Tuning a minibinder against an ADF-H domain

The target is an ADF-H domain-containing protein from the fungus Coemansia, and the sequence used here may be just one domain of it.

Target sequence: MGLCDNPEIQQAYEDVRDDKSETMWMLLEFDEATKADELRVTAKGTGDIEELKEKLSDDAPAFGYIRVPMANDELSQRTKFVLISWCGKNTKVMRRARLGIQKGELKRVIDSFSIEIPADDTDDLDAKEILLQLKKAGGANYDRQASDY

Starting binder, 64 residues: NPAEDDDNVTDKDLEELVKFYKGFSAKEILRTYYKGSKEYKNPSKKFAKKLKKFLKKFFKEDLQ

Folding the sequences together gives this model.
């Protein structure tokens, strides 16, 4: 229950992390054909956060994982990863109530990211603000197991 | 409006939620819900009260 056993999730996660892959982001949503307690990869893209934001729905939760190139200077480029915990404003309360434990299970698969951004409005996902948060985090690598609770 | 469905949550719904959190104590369920709710701008305080009241009764515990 709430397990991320779909091998597509791990495959998409690895694609986003791979410097040689064109994939910049992925989106996970609950499979509506089941009890809505299984996650599936419903979108992937090669664009930036604006492309990912177009896929988010006010009616449902989702989890996004995105590669963010850091514009430090001409001689070095740092890549940071962001976990987006989306909960659309119209999400039913019983669905919301399960998300805390399901996010914990997801972080066992998506176990490396610089920051996590909870969001219920696409205005929460401003590209400039995300870059600022990444710079302040200093590239810290988060321990997924210790920080899930 | 889905955000207004707090009033339609039944004890049966809450029992299913407890089953979903199999192995969690009442305090752990509440902590997980409150942690998740604090991350979003508009948490349902009505649902949180309803959940807490149900958990007190279901687990026969005092949940301060």
């Amino acid at each position: 229950m709430g397990l991320c056993d779909n091998p597509e999730i791990q495959q998409a996660y690895e694609d986003v992390r791979d410097d040689k892959s064109e994939t910049m982001w992925m989106l996970l949503e609950f499979d509506e054909a089941t009890k809505a307690d299984e996650l599936r990869v419903t979108a992937k893209g090669t664009g930036d956060i604006e492309e990912l934001k177009e896929k988010l729905s006010d009616d449902a939760p989702a989890f996004g994982y995105i590669r963010v190139p850091m514009a430090n200077d001409e001689l070095s480029q740092r890549t940071k990863f962001v976990l987006i915990s989306w909960c659309g404003k119209n999400t039913k309360v019983m669905r919301r109530a399960r998300l805390g434990i399901q996010k914990g299970e997801l972080k066992r698969v998506i176990d490396s990211f610089s920051i996590e951004i909870p969001a219920d409005d696409t205005d929460d996902l401003d590209a400039k603000e995300i870059l600022l948060q990444l710079k302040k985090a200093g590239g810290a690598n988060y321990d997924r197991q210790a920080s899930d609770y | 409006n889905p955000a207004e469905d707090d009033d339609n949550v039944t004890d049966k719904d809450l029992e299913e939620l407890v089953k979903f959190y199999k192995g969690f104590s009442a305090k752990e369920i509440l902590r997980t819900y409150y942690k998740g709710s604090k991350e979003y701008k508009n948490p349902s305080k009505k649902f949180a009260k309803k959940l807490k009241k149900f958990l007190k009764k279901f687990f026969k515990e005092d949940l301060q």

The site centres on a target helix running from V93 to K103, which mixes nonpolar and positively charged side chains. Nearby lie the target's strand residues S85, C87 and P118 and its acidic D120, D121 and D124.

All structures here are modelled, so read every effect on binding as a prediction rather than a measurement. Each mutant is built on the best design so far, the baseline, and compared with it. Residues belong to the binder unless marked as the target's.

Q: In helix 2, D13 rests on target M94, and L17 on target M94 and A97. Does D13N/L17I reduce the binder's affinity?

A: Yes, predicted affinity drops sharply. The mutant has no reliable modelled position on the target, so its contacts cannot explain the loss, and neither mutation can be singled out.

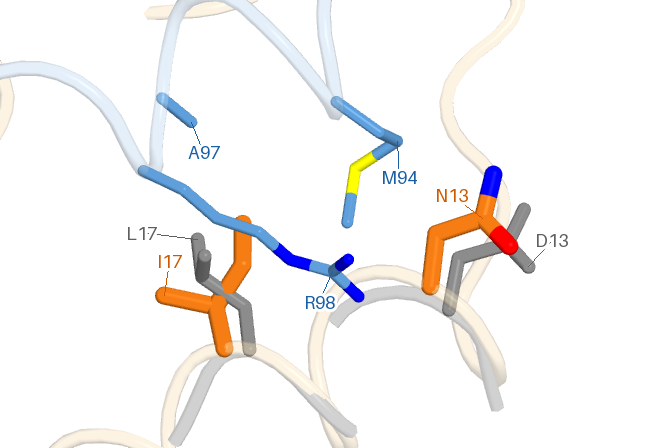
D13N/L17I laid onto the baseline's pose near target M94, A97 and R98, with old side chains gray, new ones orange and target residues blue. Each close-up shows one of several predicted models, with close polar atoms joined by dashes; the text follows the consensus of the predictions, so the two can differ.

Q: F24, in the loop after helix 2, lies against target I101. Does F24Y favour binding or disfavour it?

A: Neither, the prediction suggests, so the baseline stays. Y24 still meets target I101, probably because the ring makes the contact and the hydroxyl adds little.

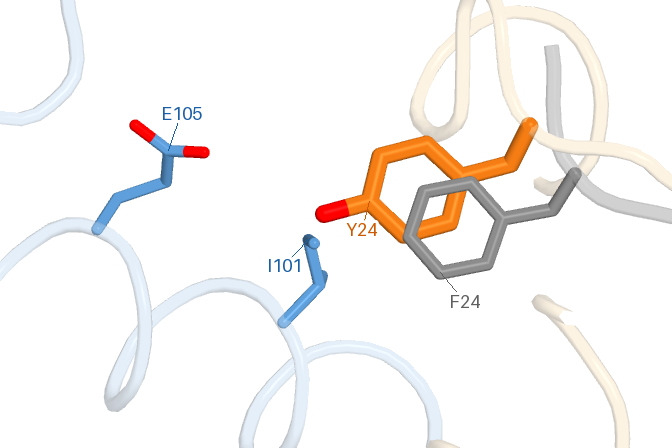
F24Y beside target I101 and E105.

Q: L17 spans target M94 and A97, while loop residue N42 grazes target R96 and D120. Is L17I/N42Y a stronger or weaker binder than the baseline?

A: Weaker, as modelled. I17 keeps target M94 but loses A97, and Y42 finds no lasting contact. Isoleucine branches nearer the backbone and may fit here less well than leucine, though N42Y could share the blame.

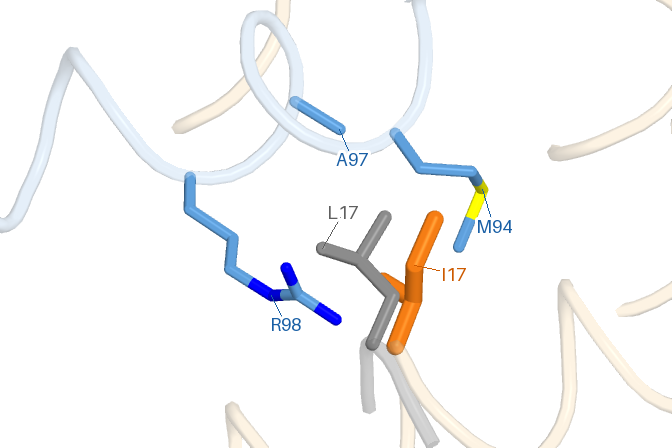
L17I beside target M94, A97 and R98.

Q: F20 in helix 2 covers target R98, I101 and Q102. Loop residue Y21 touches target I101 and hydrogen-bonds to the backbone of target A97. Does F20L/Y21R gain or lose affinity?

A: It loses predicted affinity, and no dependable bound arrangement emerges. Removing two rings from around target I101, along with the tyrosine hydroxyl, is a plausible cause, but there are no contacts to confirm it.

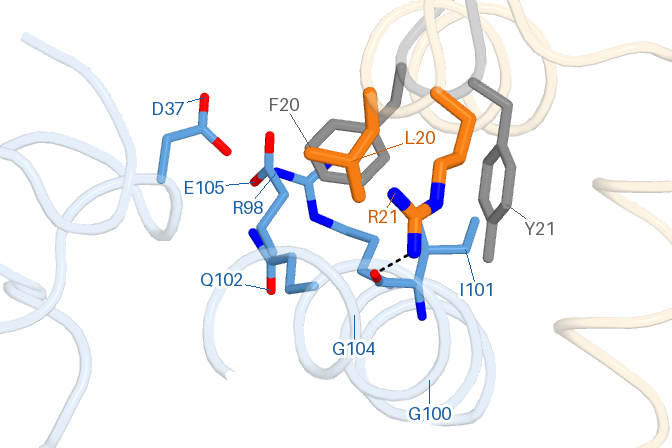
F20L/Y21R near target R98, G100, I101 and Q102.

Q: F20 and F24 both lean on target I101. Is F20Y/F24K worth synthesizing for tighter binding?

A: Probably not, as computed binding looks unchanged. Y20 still covers target R98 and I101, while K24 only brushes the latter. The ring at position 24 seems dispensable, at least in this pairing.

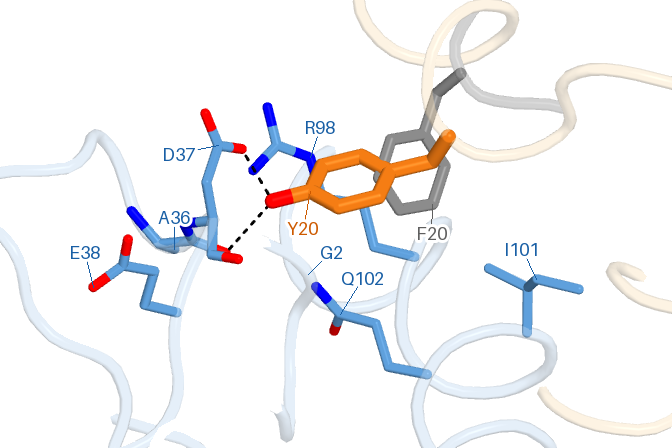
F20Y near target D37, R98, I101 and Q102.

Q: Y33 in helix 3 sits against target A97, and N42 skims target R96 and D120. Does Y33V/N42K reduce affinity?

A: No, predicted affinity stays about where it is. V33 still reaches target A97, and K42 has no stable partner. A small nonpolar side chain may be enough at position 33.

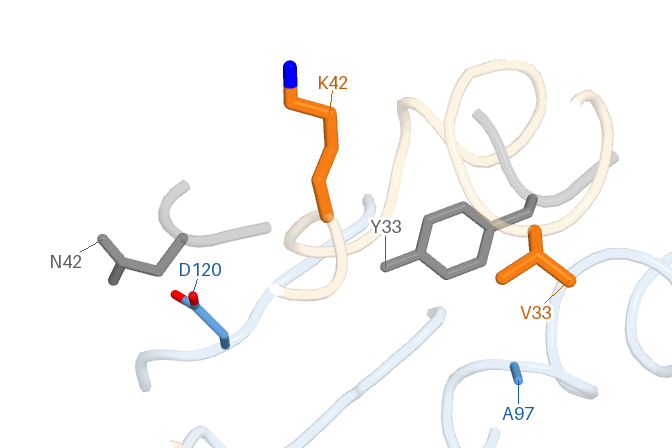
Y33V/N42K with target A97 and D120.

Q: L14 in helix 2 makes only glancing contact with target M94. Does L14I favour binding or disfavour it?

A: It disfavours it in the prediction. The binder can no longer be placed with confidence, so contacts offer no explanation. Isoleucine may disturb the helix or its packing within the binder.

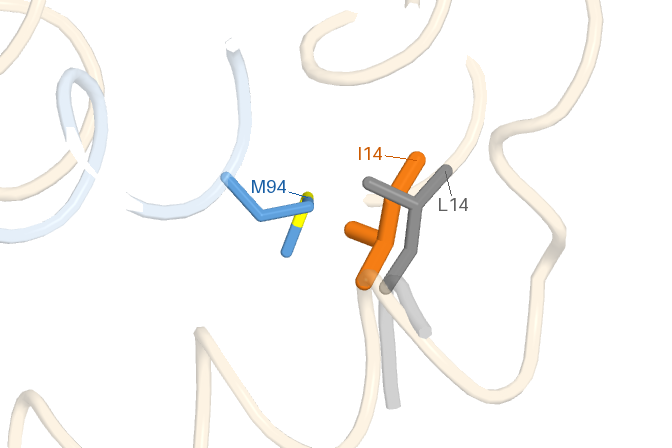
L14I beside target M94.

Q: D6 in helix 1 only just reaches target V93. Is D6E a stronger or weaker binder than the baseline, still the starting design?

A: Stronger, by prediction, and D6E enters the baseline. E6 now settles against target V93, and farther away Y40 adds contacts with target S85 and L99. The extra reach may help, but so may simply replacing aspartate, which is a poor helix former.

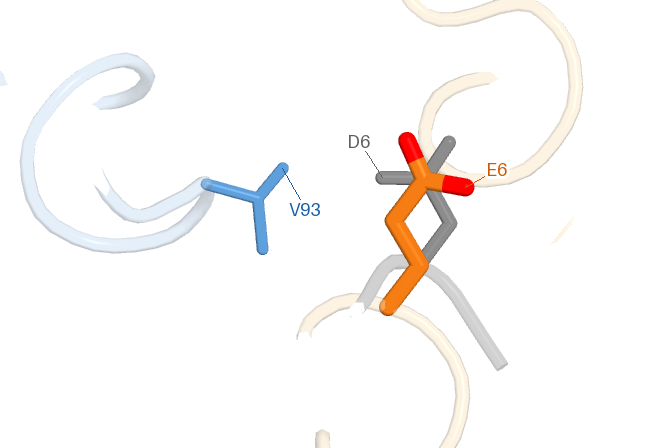
D6E beside target V93.

Q: Neither G36 in helix 3 nor P43 in the following loop has a consistent target contact. Does G36L/P43F gain or lose affinity?

A: It gains predicted affinity, and both mutations join D6E in the baseline. L36 lies on target L99 and G100, and F43 on target C87 and R96. Elsewhere, E6 forms a salt bridge with target R96, and Y21 adds a hydrogen bond to the backbone of target G100. The larger nonpolar side chains probably cover surface left open before, though their contributions cannot be separated.

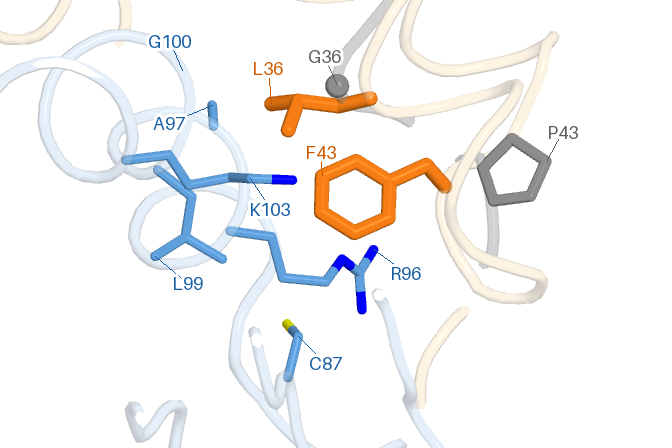
G36L/P43F with target C87, R96, L99 and G100.

Q: Y21 now hydrogen-bonds to the backbone of target A97 and G100. Loop residue K41 forms salt bridges with target D120 and D124, and its backbone bonds to the former. Is Y21M/K41R worth synthesizing for tighter binding?

A: No, it is expected to bind far more weakly. M21 touches target I101 but makes neither hydrogen bond. R41 keeps only the bridge to target D124, and its neighbours Y40 and N42 also lose hold of target D120. Either set of losses could account for the drop.

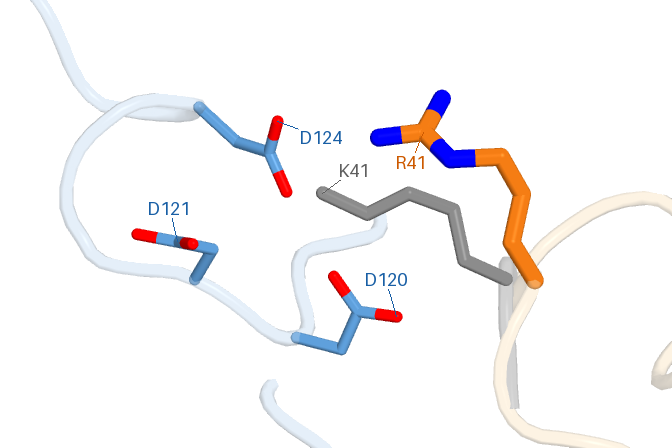
K41R with target D120, D121 and D124.

Q: K35 in helix 3 touches target Y149 in the starting design but has no regular partner in this baseline. Does K35E reduce affinity?

A: No, modelled affinity is essentially unchanged, and K35 stays. E35 does not engage the target either, which is probably why reversing the charge matters so little.

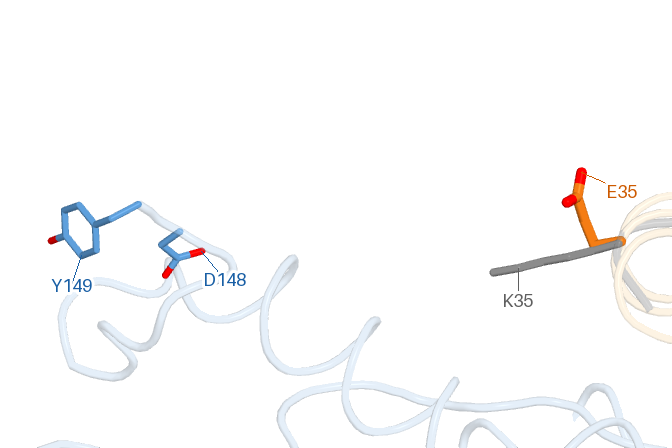
K35E with target D148 and Y149.

Q: D13 rests on target M94, and K41 pairs with target D120 and D124. Does D13L/K41E favour binding or disfavour it?

A: It strongly disfavours predicted binding, leaving no trustworthy model of the complex. A glutamate facing those aspartates would probably turn attraction into repulsion. D13L may contribute too, since the other mutant that replaces D13 also fares badly.

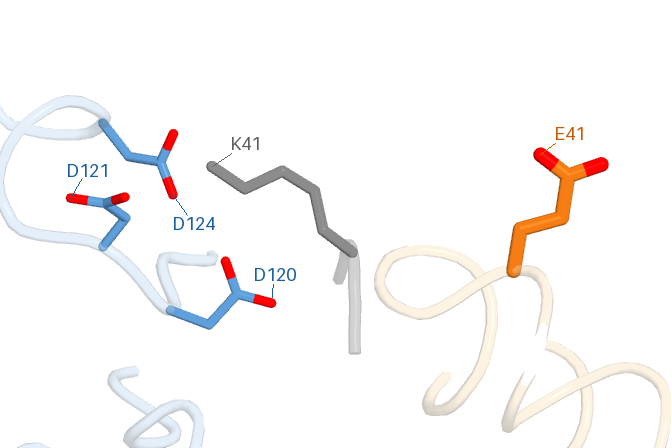
K41E laid onto the baseline's pose near target D120, D121 and D124.

Q: K35 has no firm contact with the target. Is K35Q a stronger or weaker binder than the baseline?

A: Neither, as it is predicted to be about on par. Q35 also stays clear of the interface. With positive, negative and neutral side chains performing alike, charge here appears unimportant.

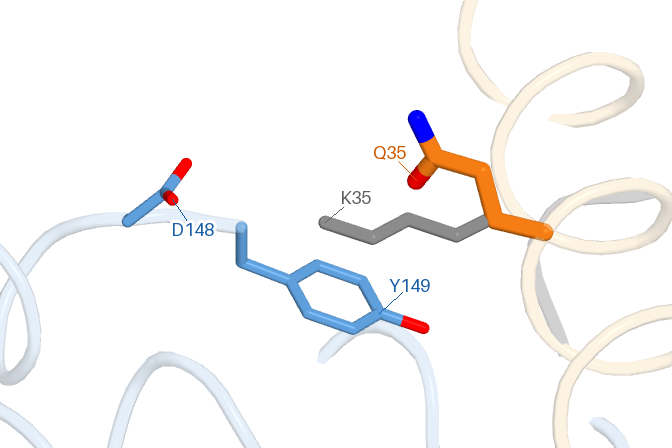
K35Q with target D148 and Y149.

Q: Y21 lays its ring on target I101 and bonds to the backbone of target A97 and G100. Does Y21I gain or lose affinity?

A: It loses a great deal of predicted affinity. I21 keeps the contact with target I101, but the hydrogen bonds vanish, E6 loses its bridge to target R96, and L36 leaves target L99. This mutation isolates position 21, and suggests that nonpolar contact alone cannot replace tyrosine's ring and hydroxyl. That fits the losses in the mutants carrying Y21R and Y21M.

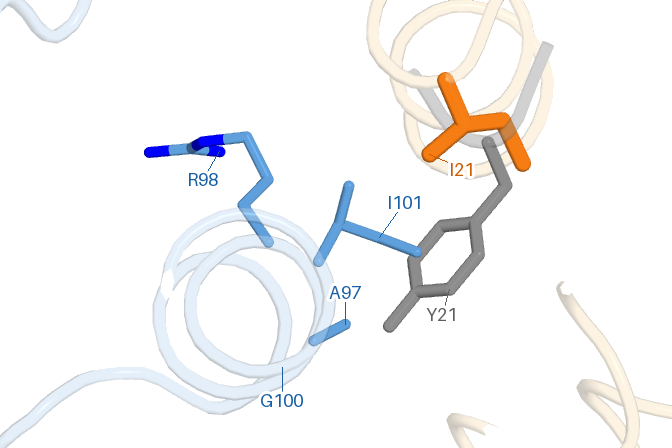
Y21I with target A97, R98, G100 and I101.

Q: F20 covers target R98, I101 and Q102. E39 in helix 3 touches target P118 and forms a salt bridge with target K103. Is F20K/E39A worth synthesizing for tighter binding?

A: Probably not, since predicted binding hardly moves. K20 forms a salt bridge with target D37 but also sits against the like-charged target R98. A39 gives up its bridge and keeps target P118. Gains and losses may cancel, or neither position may be very demanding.

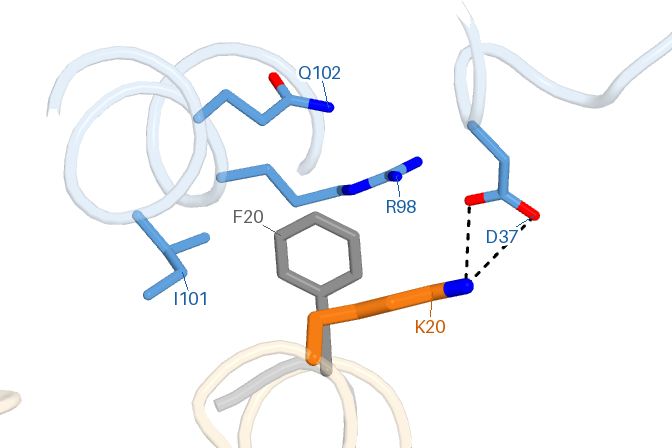
F20K with target D37, R98, I101 and Q102.

Q: E6 contacts target V93 and pairs with target R96. Does E6L reduce affinity?

A: No, computed affinity holds about level, and the baseline keeps E6. L6 makes no persistent target contact, so the glutamate's contacts seem dispensable here. The earlier gain may owe more to removing aspartate, since glutamate and leucine both suit a helix better.

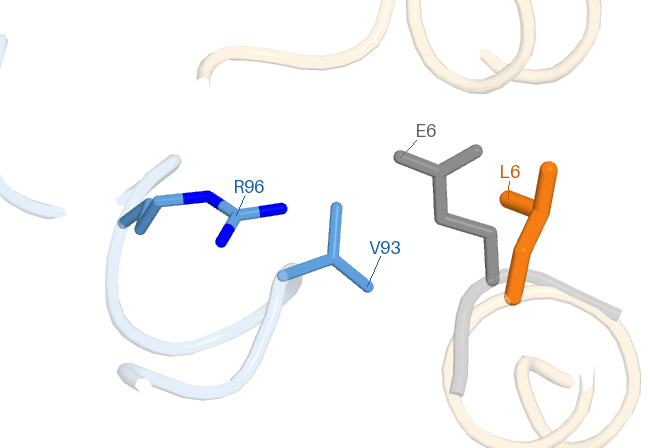
E6L with target V93 and R96.

The best design overall is D6E/G36L/P43F. It is predicted to bind far better than the starting design, and its interface is modelled with confidence.

Final sequence: NPAEDEDNVTDKDLEELVKFYKGFSAKEILRTYYKLSKEYKNFSKKFAKKLKKFLKKFFKEDLQ

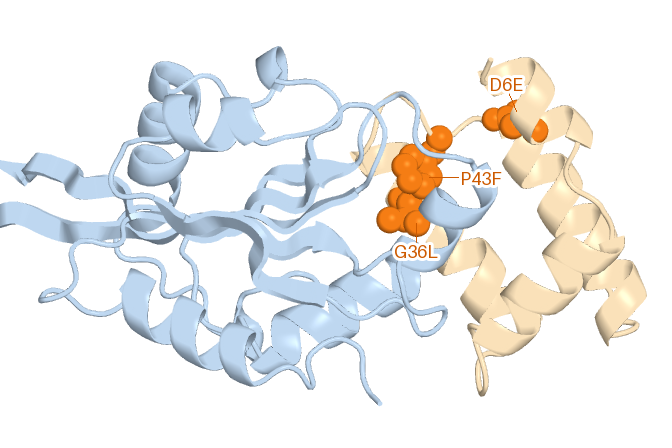
The final complex, with the target pale blue, the binder pale orange and the D6E/G36L/P43F side chains as orange spheres.

So what does this target want from a binder? The predictions favour broad, mostly nonpolar coverage of its helix, with L14, L17 and F47 around target M94. They also favour bulky nonpolar side chains at positions 36 and 43, tested only as a pair, to cover target L99, G100, C87 and R96. The clearest single requirement is tyrosine at 21, which combines packing with hydrogen bonds to the target's backbone. In the loop after helix 3, Y40 lies across the target's strands, though it is never varied, and lysine at 41 appears well matched to target D120 and D124. Position 6 seems to prefer a good helix former.

Positions 20, 24, 33, 35 and 39 each accept some substitutions with little predicted change. The predictions argue against replacing Y21 or putting isoleucine at 14. Less certainly, because these mutations only come in pairs, they also argue against isoleucine at 17 and against replacing D13 or K41.